# Designing a minibinder against RsfS

The target was ribosomal silencing factor RsfS from Actinomycetota, or possibly one domain of it. RsfS proteins are known for binding the large ribosomal subunit and keeping it from joining the small one.

Target sequence: MSGEEPAVRHSPGRSGEEITREMAETAAGAANAMFGRETTLIDLRGLVSYADYFVVTSAETDRQTRRIAEEVIDRMAEKGYRPRSRRVDGESPWISLDYLDVVVHIFTDEARDYYRLESLWRSAPQERWEG

The starting binder was a 73-residue helical minibinder.

Starting sequence: SEEDLLTEEEEEALVEAFVEALRKGPDIAIRLADALARLIRRRAEEVEDDELYSYSMNVLEEAIAEAIRRVRQ

In silico complex, binder last:
Amino acid sequence: MSGEEPAVRHSPGRSGEEITREMAETAAGAANAMFGRETTLIDLRGLVSYADYFVVTSAETDRQTRRIAEEVIDRMAEKGYRPRSRRVDGESPWISLDYLDVVVHIFTDEARDYYRLESLWRSAPQERWEG
Amino acid sequence: SEEDLLTEEEEEALVEAFVEALRKGPDIAIRLADALARLIRRRAEEVEDDELYSYSMNVLEEAIAEAIRRVRQ
Repeated sequence: MSGEEPAVRHSPGRSGEEITREMAETAAGAANAMFGRETTLIDLRGLVSYADYFVVTSAETDRQTRRIAEEVIDRMAEKGYRPRSRRVDGESPWISLDYLDVVVHIFTDEARDYYRLESLWRSAPQERWEG
Repeated sequence: SEEDLLTEEEEEALVEAFVEALRKGPDIAIRLADALARLIRRRAEEVEDDELYSYSMNVLEEAIAEAIRRVRQ
């Protein structure tokens, strides 16, 4: 059994959908480990073709959003995933980590309320992540 | 290059396109976002330019967010 390593490698019988779901759960868990607030998975499959999931979370301060982003990057890297792009604007109320199939949006609480980006996707299944 | 950057007028037009799409329904706005994101990704891959990808996705994300804000007000 060679599955003890991060889930970079596809296990026998696993679909691409299982892999991208695991990516989303890994990012959401990392956000929660660093005290992300109202961490939410948005299931985009069937609505768009460019991504399978958004993971949205928030924190009180720009400093905490950066800490969440760093934790997400570290845990994803342990599983062999690296961001294609990241959006960082200095003192950043909004950080975006783009893993292609999964995009992670990390806001301050204030920026989350101001932009309400996730409202575009309200017809998609959304799941508050507690793990 | 500087010619890859949108002008202020072009950025405003993009926001206005998303405002119009949102007012007709979120399905239209979702389809527009998907089409643009796919084009951005394909173009960035063709030219192997990570900075163009990041810039382009940032512009798209900001236009969507600003449009949502305008429709809400």

Structures and binding changes alike were judged by a computer model's view of the interface, and nothing was measured in the lab.

In the starting model, helices 2 and 3 of the binder lay against the target. On helix 2, Ile30 sat against the target's Leu47, Leu120 and Trp121. Further along, Asp34 hydrogen-bonded to the target's Ser49 and to the backbone of Ser49 and Tyr50, while Ala37 and Arg41 covered Tyr50.

Helix 3 opened with a polar stretch. Asp50 formed a salt bridge with the target's Arg84, Tyr53 lay over Arg84, Ser85 and Asp98, and Ser54 hydrogen-bonded to Ser85. In the middle, Glu61 met the target's Trp94 and Ser96, Glu62 paired with Arg87, and Ala65 sat against Trp94 and Tyr115. Towards the end, Ile64 and Ile68 touched the target's Leu117, and Arg69 and Arg72 reached Tyr114.

Each candidate below was compared with the parent sequence, meaning the best design up to that point.

## 1. Asp34Glu + Asp50Asn

This candidate changed one acidic residue on helix 2 and another at the start of helix 3. The predicted effect was strongly negative, so the parent sequence stayed as it was.

In the parent sequence, Asp34 hydrogen-bonded to the target's Ser49 and to the backbone of Ser49 and Tyr50, and Asp50 paired with Arg84. The model could not place the variant reliably, so no new contacts can be read. Asparagine has no charge to offer Arg84, and glutamate is longer than aspartate, so either swap may have hurt. The pair does not show which mattered more.

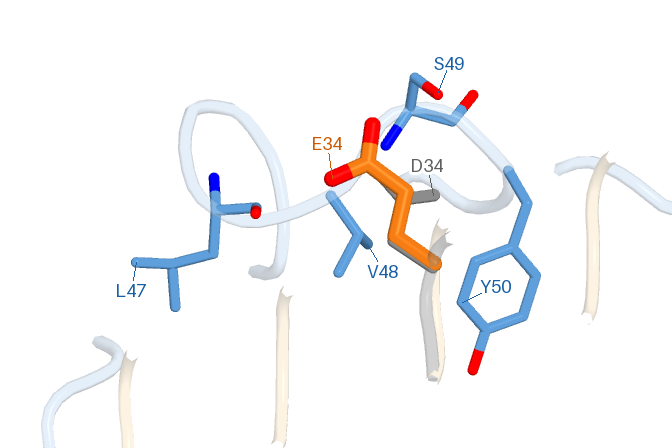
Asp34Glu laid onto the earlier design's pose, with the old side chain in gray, the new one in orange and the target's Leu47, Val48, Ser49 and Tyr50 in blue. Only one of the repeated predictions is pictured each time, with dashes for its possible hydrogen bonds; the text counts only contacts that most of the models share.

## 2. Pro26Asp + Arg69His

One swap fell at the start of helix 2, the other near the end of helix 3. The predicted effect was positive, and both swaps were carried into the parent sequence.

Pro26 had only grazed the target's Leu120, whereas Asp26 formed a salt bridge with Arg122. Arg69 had rested against the target's Tyr114; His69 kept that contact and added hydrogen bonds to Tyr114, including one to its backbone. Binder Arg72 also moved its hydrogen bonding from Tyr114 to Ser119. A negative charge facing Arg122 is a likely part of the gain, though the two swaps were not tested apart.

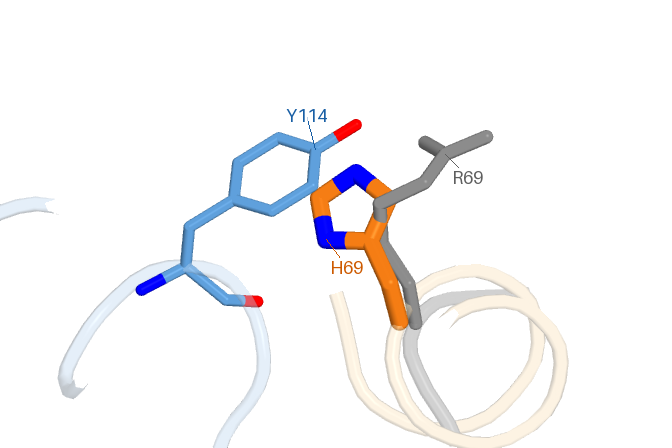
Arg69His beside the target's Tyr114.

## 3. Ser54Tyr + Glu66Met + His69Tyr

All three swaps were on helix 3. The predicted effect was strongly negative, and the parent sequence was kept.

Ser54 had hydrogen-bonded to the target's Ser85; Tyr54 lay against Ser85 and Arg87 without that bond. His69 had both hydrogen-bonded to and covered Tyr114, and Tyr69 kept only the covering contact. Position 66 stayed at the edge of the interface, near Tyr114. The lost polar contacts probably counted for more than the added aromatic surface, but the share of each swap is unknown.

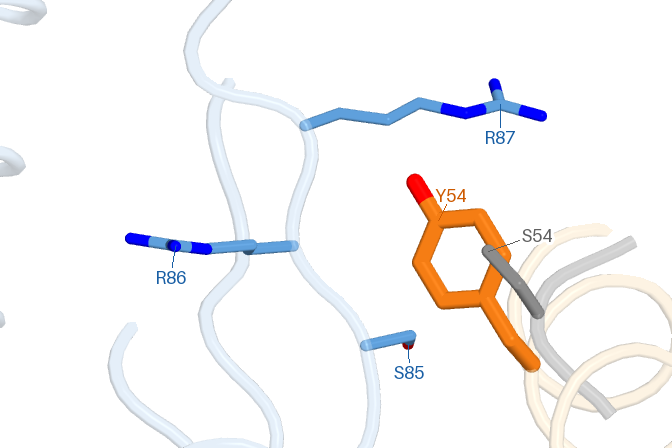
Ser54Tyr beside the target's Ser85, Arg86 and Arg87.

## 4. Arg41Leu + Glu62Lys + Glu66Asp

This candidate altered one residue on helix 2 and two on helix 3. The predicted effect was neutral, and the parent sequence was not replaced.

Arg41 had hydrogen-bonded to the backbone of the target's Tyr50 and rested against Tyr50 and Leu100. Leu41 only skimmed Arg84 and Leu100. Lys62 gave up the salt bridge with the target's Arg87 and ended near Trp94, while Asp66 remained peripheral. Because Glu61 also paired with Arg87 in the parent sequence, the loss at position 62 may have been partly covered. Opposing effects among the three swaps cannot be ruled out.

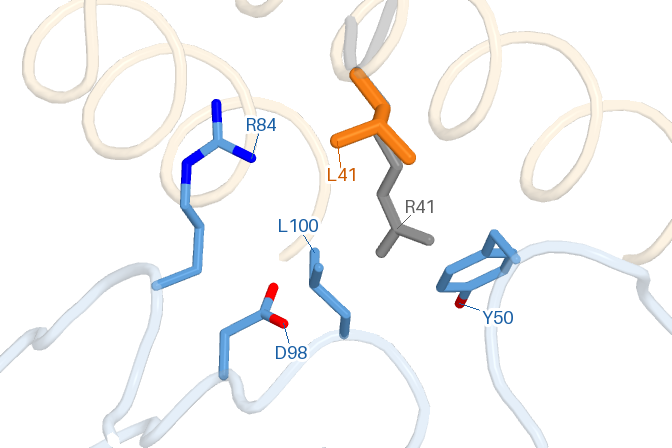
Arg41Leu beside the target's Tyr50, Arg84, Asp98 and Leu100.

## 5. Asp50Glu + Glu62Pro

Both swaps were on helix 3, one at its start and one near its middle. The predicted effect was strongly negative, leaving the parent sequence unchanged.

Asp50 had paired with the target's Arg84 and Glu62 with Arg87. No dependable placement came back for the variant, so the fate of these contacts is unknown. Proline is poorly suited to the middle of a helix, which makes Glu62Pro a plausible source of trouble. Asp50Glu kept the charge but lengthened the side chain, and its own effect cannot be separated.

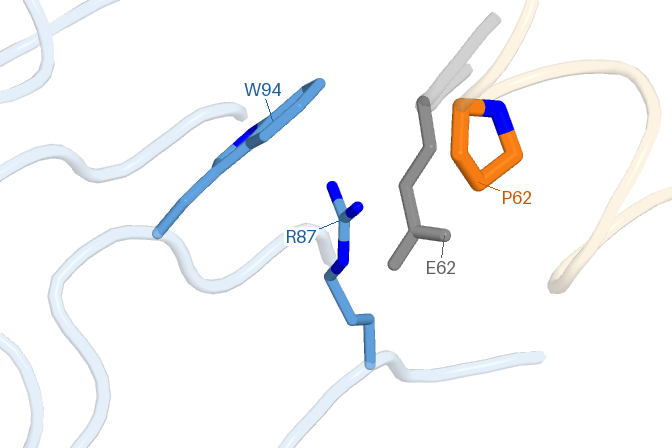
Glu62Pro laid onto the earlier design's pose, beside the target's Arg87 and Trp94.

## 6. Ala65Arg + Arg72His

These swaps lay two turns apart on helix 3. The predicted effect was strongly negative, and neither swap was kept.

Ala65 had sat against the target's Trp94 and Tyr115. Arg65 touched those two and also Phe107 and Leu117. Arg72 had hydrogen-bonded to Ser119, side chain and backbone, whereas His72 rested against Arg116 instead. More contact at position 65 therefore did not bring a better prediction. A long, charged side chain may suit this largely nonpolar spot poorly, though the loss at position 72 could also have contributed.

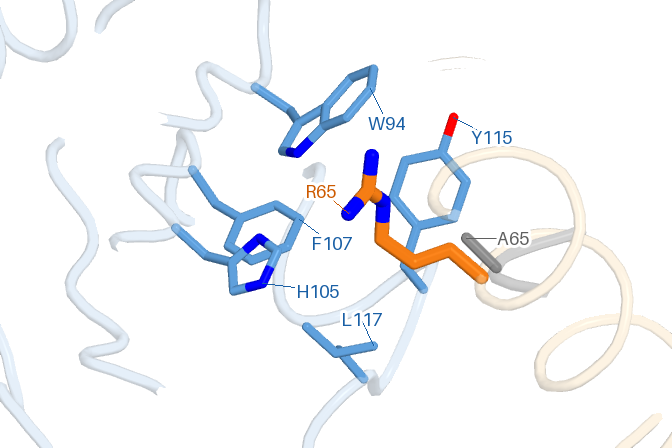
Ala65Arg beside the target's Trp94, His105, Phe107, Tyr115 and Leu117.

## 7. Ala29Val + Ile30Val

Two neighboring residues on helix 2 both became valine. The predicted effect was negative, and the parent sequence stood.

Ala29 had only skirted the target's Leu120, and Val29 sat firmly against it. Ile30 had covered Leu120 and Trp121, and Val30 still did. Elsewhere, Asp26 gained contact with Leu120 and Asp34 with Ser49. Nothing in these contacts explains the decline. Valine is slightly smaller than isoleucine, so a looser fit at position 30 is possible, but the model does not show one directly.

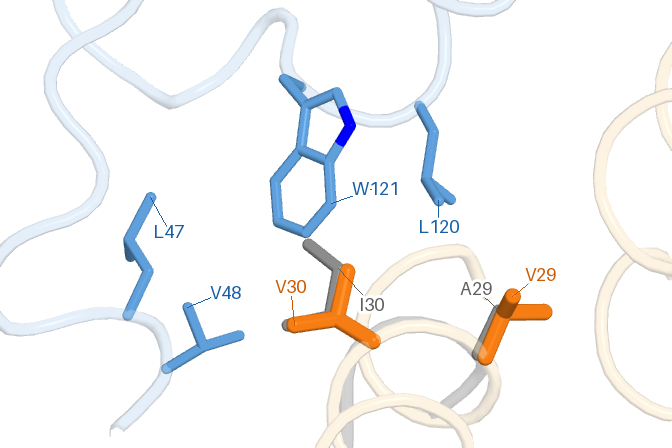
Ala29Val and Ile30Val beside the target's Leu47, Val48, Leu120 and Trp121.

## 8. Glu61Gly + His69Tyr + Arg72Met

Three polar residues on helix 3 were replaced together. The predicted effect was strongly negative, and the parent sequence carried on unaltered.

Glu61 had paired with the target's Arg87, hydrogen-bonded to Ser96 and rested against Trp94; Gly61 kept only a faint contact with Trp94. Tyr69 still covered Tyr114 but lost the hydrogen bonds made by His69. Met72 lost those to Ser119 and lay at the fringe of Arg116 and Ser119. The broad loss of polar contacts probably explains the result, without singling out one swap.

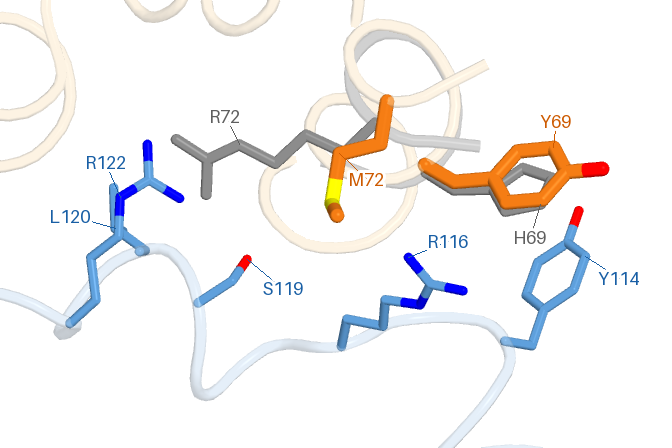
His69Tyr and Arg72Met beside the target's Tyr114, Arg116, Ser119, Leu120 and Arg122.

## 9. Asp50Tyr + Glu61Val

Two acidic residues on helix 3 gave way to uncharged ones. The predicted effect was strongly negative, and the swaps were dropped.

Asp50 had formed a salt bridge with the target's Arg84, which Tyr50 merely rested against. Glu61 had paired with Arg87 and hydrogen-bonded to Ser96; Val61 instead sat against Trp94 and Leu117. Tyr53 also lost its contact with Ser85. The likely cost was the removal of two negative charges that faced target arginines, though their separate contributions remain unknown.

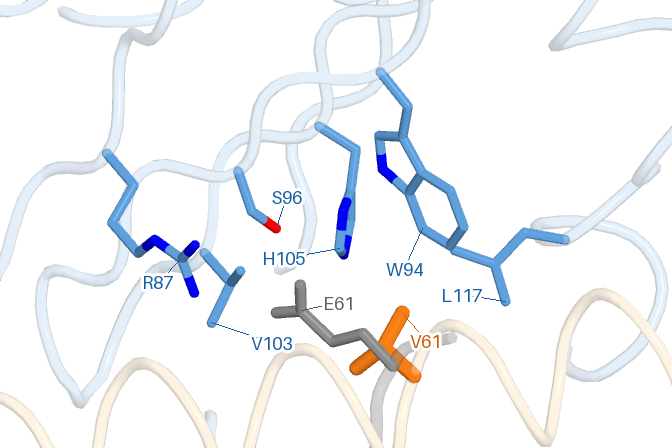
Glu61Val beside the target's Arg87, Trp94, Ser96, Val103, His105 and Leu117.

## 10. Leu22Ile + Ala65Gly

One swap was on helix 1, the other on helix 3. The predicted effect was positive, and both entered the parent sequence.

Position 22 grazed the target's Leu120 before and after. Ala65 had rested against Trp94 and Tyr115, and Gly65 only brushed them. Around these sites, Asp26 and Ile68 gained contact with Leu120, and Glu66 gained a hydrogen bond to Tyr114. His69 kept its bond to the backbone of Tyr114 but lost the other. The smaller residue at position 65 may have let helix 3 settle better, although Leu22Ile could have shared in the gain.

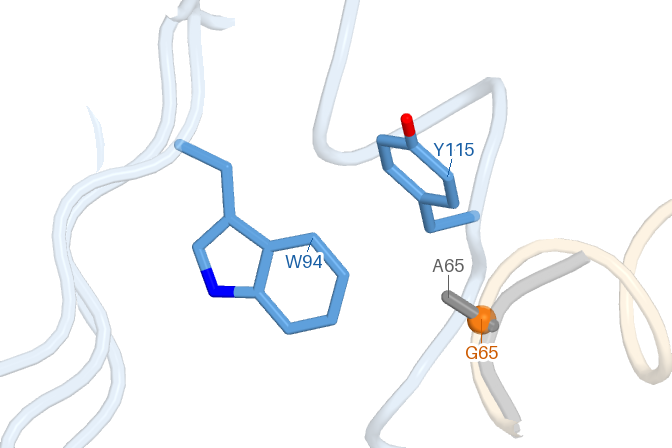
Ala65Gly beside the target's Trp94 and Tyr115.

## 11. Tyr53Leu + Ile68Trp

These swaps sat towards opposite ends of helix 3. The predicted effect was strongly negative, so the parent sequence was retained.

Tyr53 had covered the target's Arg84, Ser85 and Asp98 and hydrogen-bonded to Asp98; Leu53 kept only Ser85. Trp68 held on to Arg116 and Leu120 but exchanged Leu117 for Ser119. The whole binder shifted, losing the Asp50 salt bridge with Arg84 and the contacts of Asp26 and Ile30 with Leu120. Tryptophan is much larger than isoleucine and may have forced some of this movement, but Tyr53Leu is an equally open explanation.

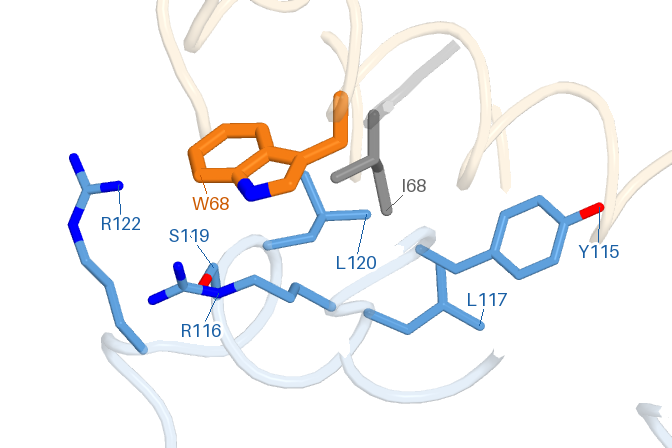
Ile68Trp beside the target's Tyr115, Arg116, Leu117, Ser119, Leu120 and Arg122.

## 12. Tyr53Lys + Ser54Thr

Two adjacent residues near the start of helix 3 were changed. The predicted effect was strongly negative, and the parent sequence remained in place.

Tyr53 had lain over the target's Arg84, Ser85 and Asp98, with a hydrogen bond to Asp98, and Ser54 had bonded to Ser85. The variant's pose was too uncertain to say what replaced these contacts. Lysine lacks the aromatic ring of tyrosine, which may have mattered here. Ser54Thr was a milder change, but its effect was not isolated.

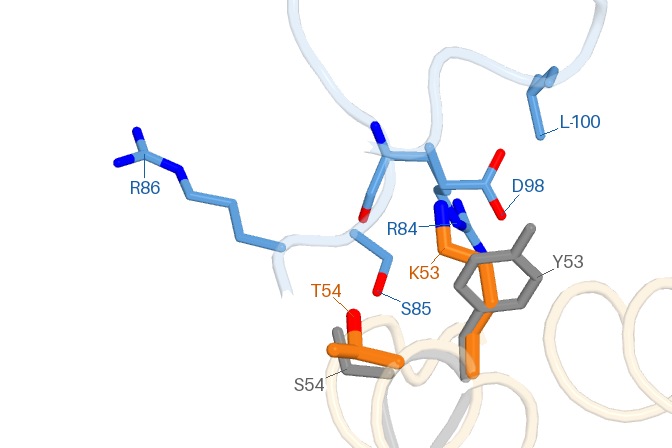
Tyr53Lys and Ser54Thr laid onto the earlier design's pose, beside the target's Arg84, Ser85, Arg86, Asp98 and Leu100.

## 13. Ile30Tyr + Met57Tyr + Arg72Glu

This candidate placed one tyrosine on each of helices 2 and 3 and reversed a charge near the end of helix 3. The predicted effect was negative, and the parent sequence was left alone.

Tyr30 kept the contacts of Ile30 with the target's Leu120 and Trp121, reached Leu47 and Ser123, and hydrogen-bonded to the backbone of Leu120 and Ser123. Tyr57 stayed peripheral. Glu72 kept a hydrogen bond to Ser119 and rested against Arg116. By contacts alone this interface looked richer, so they do not explain the decline.

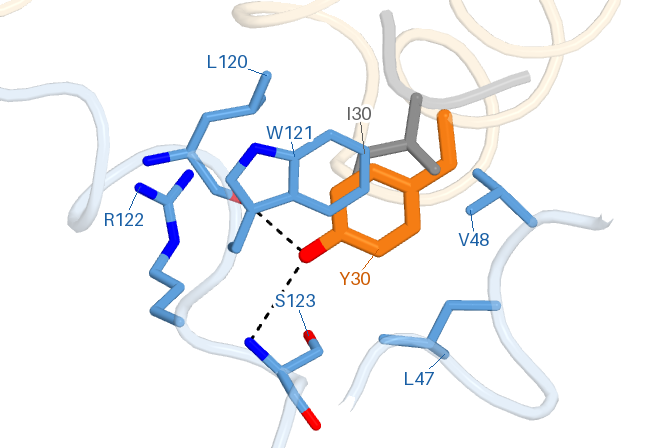
Ile30Tyr beside the target's Leu47, Val48, Leu120, Trp121, Arg122 and Ser123.

## 14. Asp34Glu + Gly65Ala + His69Arg

One swap was on helix 2 and two were on helix 3, where Gly65Ala and His69Arg restored residues of the starting design. The predicted effect was strongly negative, and the parent sequence was unchanged.

Asp34 had anchored the target's Ser49 and Tyr50 through hydrogen bonds, Gly65 had lain near Trp94 and Tyr115, and His69 had bonded to the backbone of Tyr114. The modelled placement was again unreliable. Glutamate's extra length may be awkward at position 34, but the other two swaps cloud that reading.

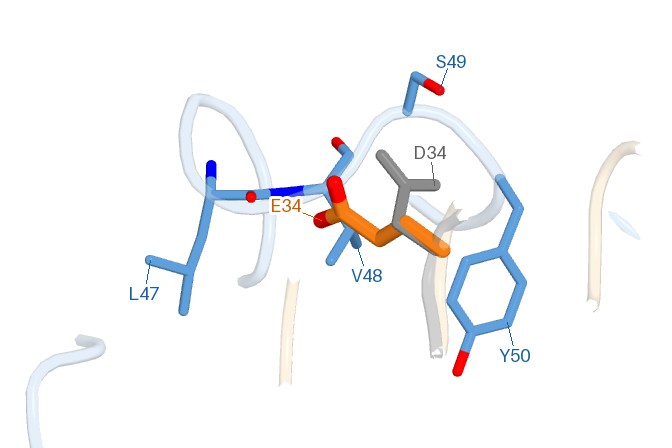
Asp34Glu laid onto the earlier design's pose, beside the target's Leu47, Val48, Ser49 and Tyr50.

## 15. Glu61Asp + Ile68Trp

Both swaps were on helix 3, about two turns apart. The predicted effect was strongly negative, and neither was adopted.

Glu61 had paired with the target's Arg87 and hydrogen-bonded to Ser96. Asp61 kept the charge but only the contact with Trp94, perhaps because its side chain is shorter. Trp68 again gave up Leu117 for Ser119 while holding Arg116 and Leu120. Arg72 lost its contacts with Ser119, and Asp26 lost Leu120. Which swap did more harm is unclear.

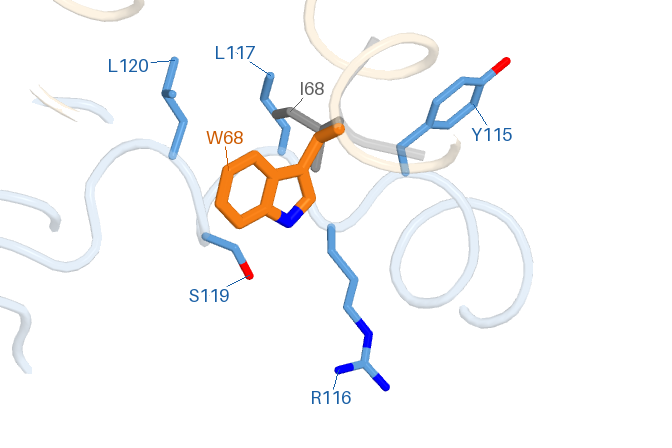
Ile68Trp beside the target's Tyr115, Arg116, Leu117, Ser119 and Leu120.

## 16. Ala37Phe + Ile68Asp

A small residue on helix 2 became large, and a nonpolar one on helix 3 became charged. The predicted effect was strongly negative, and the parent sequence persisted.

Ala37 had rested against the target's Tyr50, and Ile68 against Arg116, Leu117 and Leu120. No trustworthy pose was available for the variant. A charged aspartate is a poor match for the two leucines, which offers a plausible reason, but the bulk of Phe37 may also have interfered.

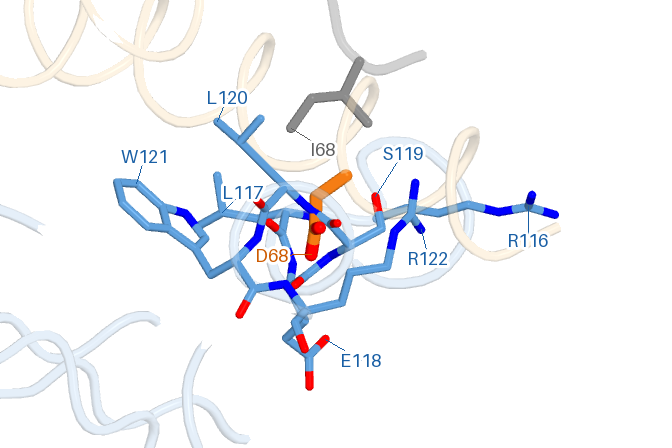
Ile68Asp laid onto the earlier design's pose, beside the target's Arg116, Leu117, Glu118, Ser119, Leu120, Trp121 and Arg122.

## 17. Asp26Asn + Asp34Glu + Gly65Ala

Two swaps were on helix 2 and one was on helix 3. The predicted effect was strongly negative, and the parent sequence was preserved.

The binder moved to a different position. Asp26 had paired with the target's Arg122 and touched Leu120, while Asn26 ended near Val48 and Asp52. Glu34 left Ser49 and Tyr50 for the edge of Phe54, and Ala65 drifted towards Arg122 and Ser123. The salt bridge between Asp50 and Arg84 was lost as well. Asparagine's missing charge may have weakened the hold on Arg122, but no single swap can be blamed for the shift.

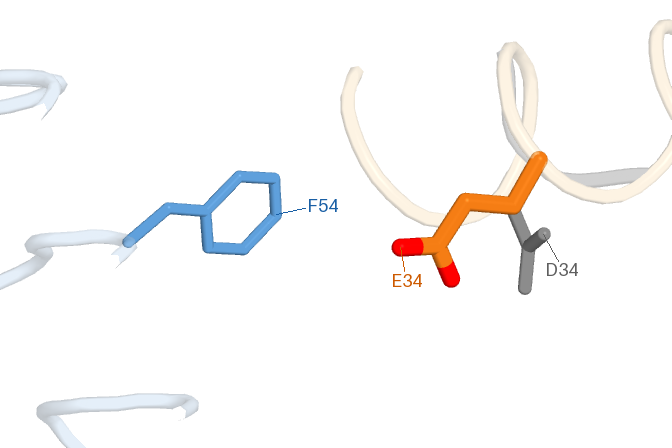
Asp34Glu with the old binder laid onto the new pose, beside the target's Phe54.

## 18. Asp26Leu + Asp34Glu + Ser54Glu

This candidate changed two acidic residues on helix 2 and a small polar one on helix 3. The predicted effect was strongly negative, and the parent sequence held its place.

Asp26 had paired with the target's Arg122, Asp34 had hydrogen-bonded around Ser49 and Tyr50, and Ser54 had bonded to Ser85. With no reliable pose, their replacements cannot be described. Leucine cannot form a salt bridge with Arg122, which may be part of the cost, but all three swaps touched working contacts.

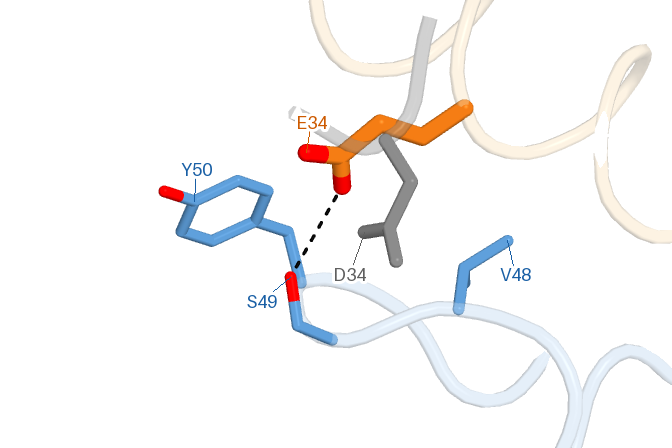
Asp34Glu beside the target's Val48, Ser49 and Tyr50.

## 19. Ala37Val + Asn58Gly + Glu62Phe

One swap was on helix 2 and two were on helix 3. The predicted effect was positive, and all three joined the parent sequence.

Val37 rested against the target's Tyr50, as Ala37 had. Gly58 stayed at the margin of Arg87, like Asn58 before it. Glu62 had only brushed Trp94, and Phe62 brushed both Trp94 and Tyr115. These small differences do not account for the gain. An aromatic residue near two target aromatics is a reasonable fit, but the credit cannot be assigned.

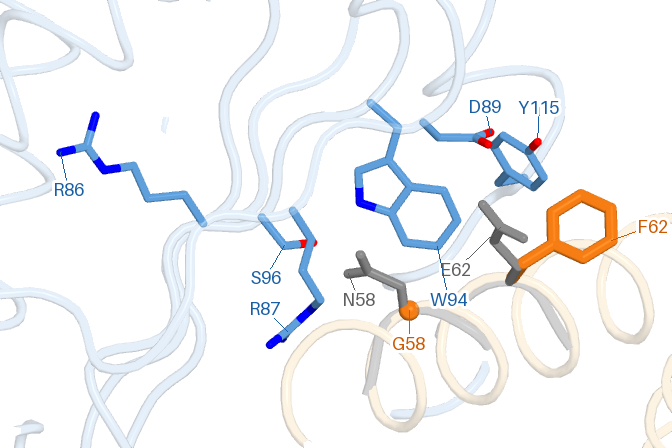
Asn58Gly and Glu62Phe beside the target's Arg86, Arg87, Asp89, Trp94, Ser96 and Tyr115.

## The final design

The last parent sequence was the best design overall. Compared with the starting design, its predicted effect was strongly positive. It carried Leu22Ile, Pro26Asp, Ala37Val, Asn58Gly, Glu62Phe, Ala65Gly and Arg69His.

Final sequence: SEEDLLTEEEEEALVEAFVEAIRKGDDIAIRLADALVRLIRRRAEEVEDDELYSYSMGVLEFAIGEAIHRVRQ

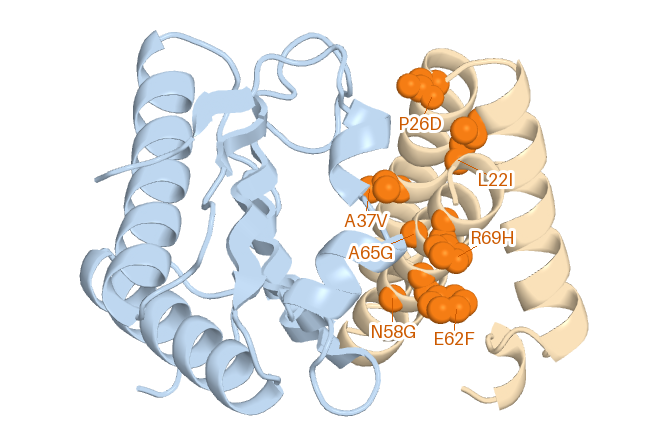
The whole final complex, with the target in pale blue, the binder in pale orange and the side chains that differ from the start as orange spheres.

## What this target wants from a binder

The predictions favored acidic side chains facing the target's arginines: Asp26 towards Arg122, Asp50 towards Arg84 and Glu61 towards Arg87. Every replacement tried at these sites belonged to a candidate with a negative predicted effect. Keeping the charge was not enough in Asp50Glu or Glu61Asp, so length may matter too, but each came with another swap.

Asp34 looked like the anchor for the target's Ser49 and Tyr50. Asp34Glu appeared in four candidates, all strongly negative in prediction, though never alone. Nearby, Tyr53 and Ser54 seemed best left as an aromatic residue with a hydroxyl group and a small polar one. Their replacements also fared badly, always in company.

Against the target's Leu117, Leu120 and Trp121, the predictions favored isoleucine at positions 30 and 68. Valine or tyrosine at 30, and tryptophan or aspartate at 68, came only in candidates that lost ground. At the end of helix 3, His69 suited Tyr114 and Arg72 suited Ser119, even with Arg122 close by. Changes to either were disfavored, again only in combination.

Position 65 appeared to prefer a very small residue, with glycine in a favored pair and arginine in a strongly disfavored one. Position 62 was more permissive: lysine sat in a neutral group and phenylalanine in a favorable one, but proline is best avoided inside the helix. Arg41 may also be replaceable, since losing its contacts came with no net predicted change.

Extra contact was an unreliable guide. Ala65Arg and Ile30Tyr both touched more of the target, yet their candidates were predicted to be worse. The predictions favored keeping matched charges, compact nonpolar contacts and short polar anchors over adding bulk.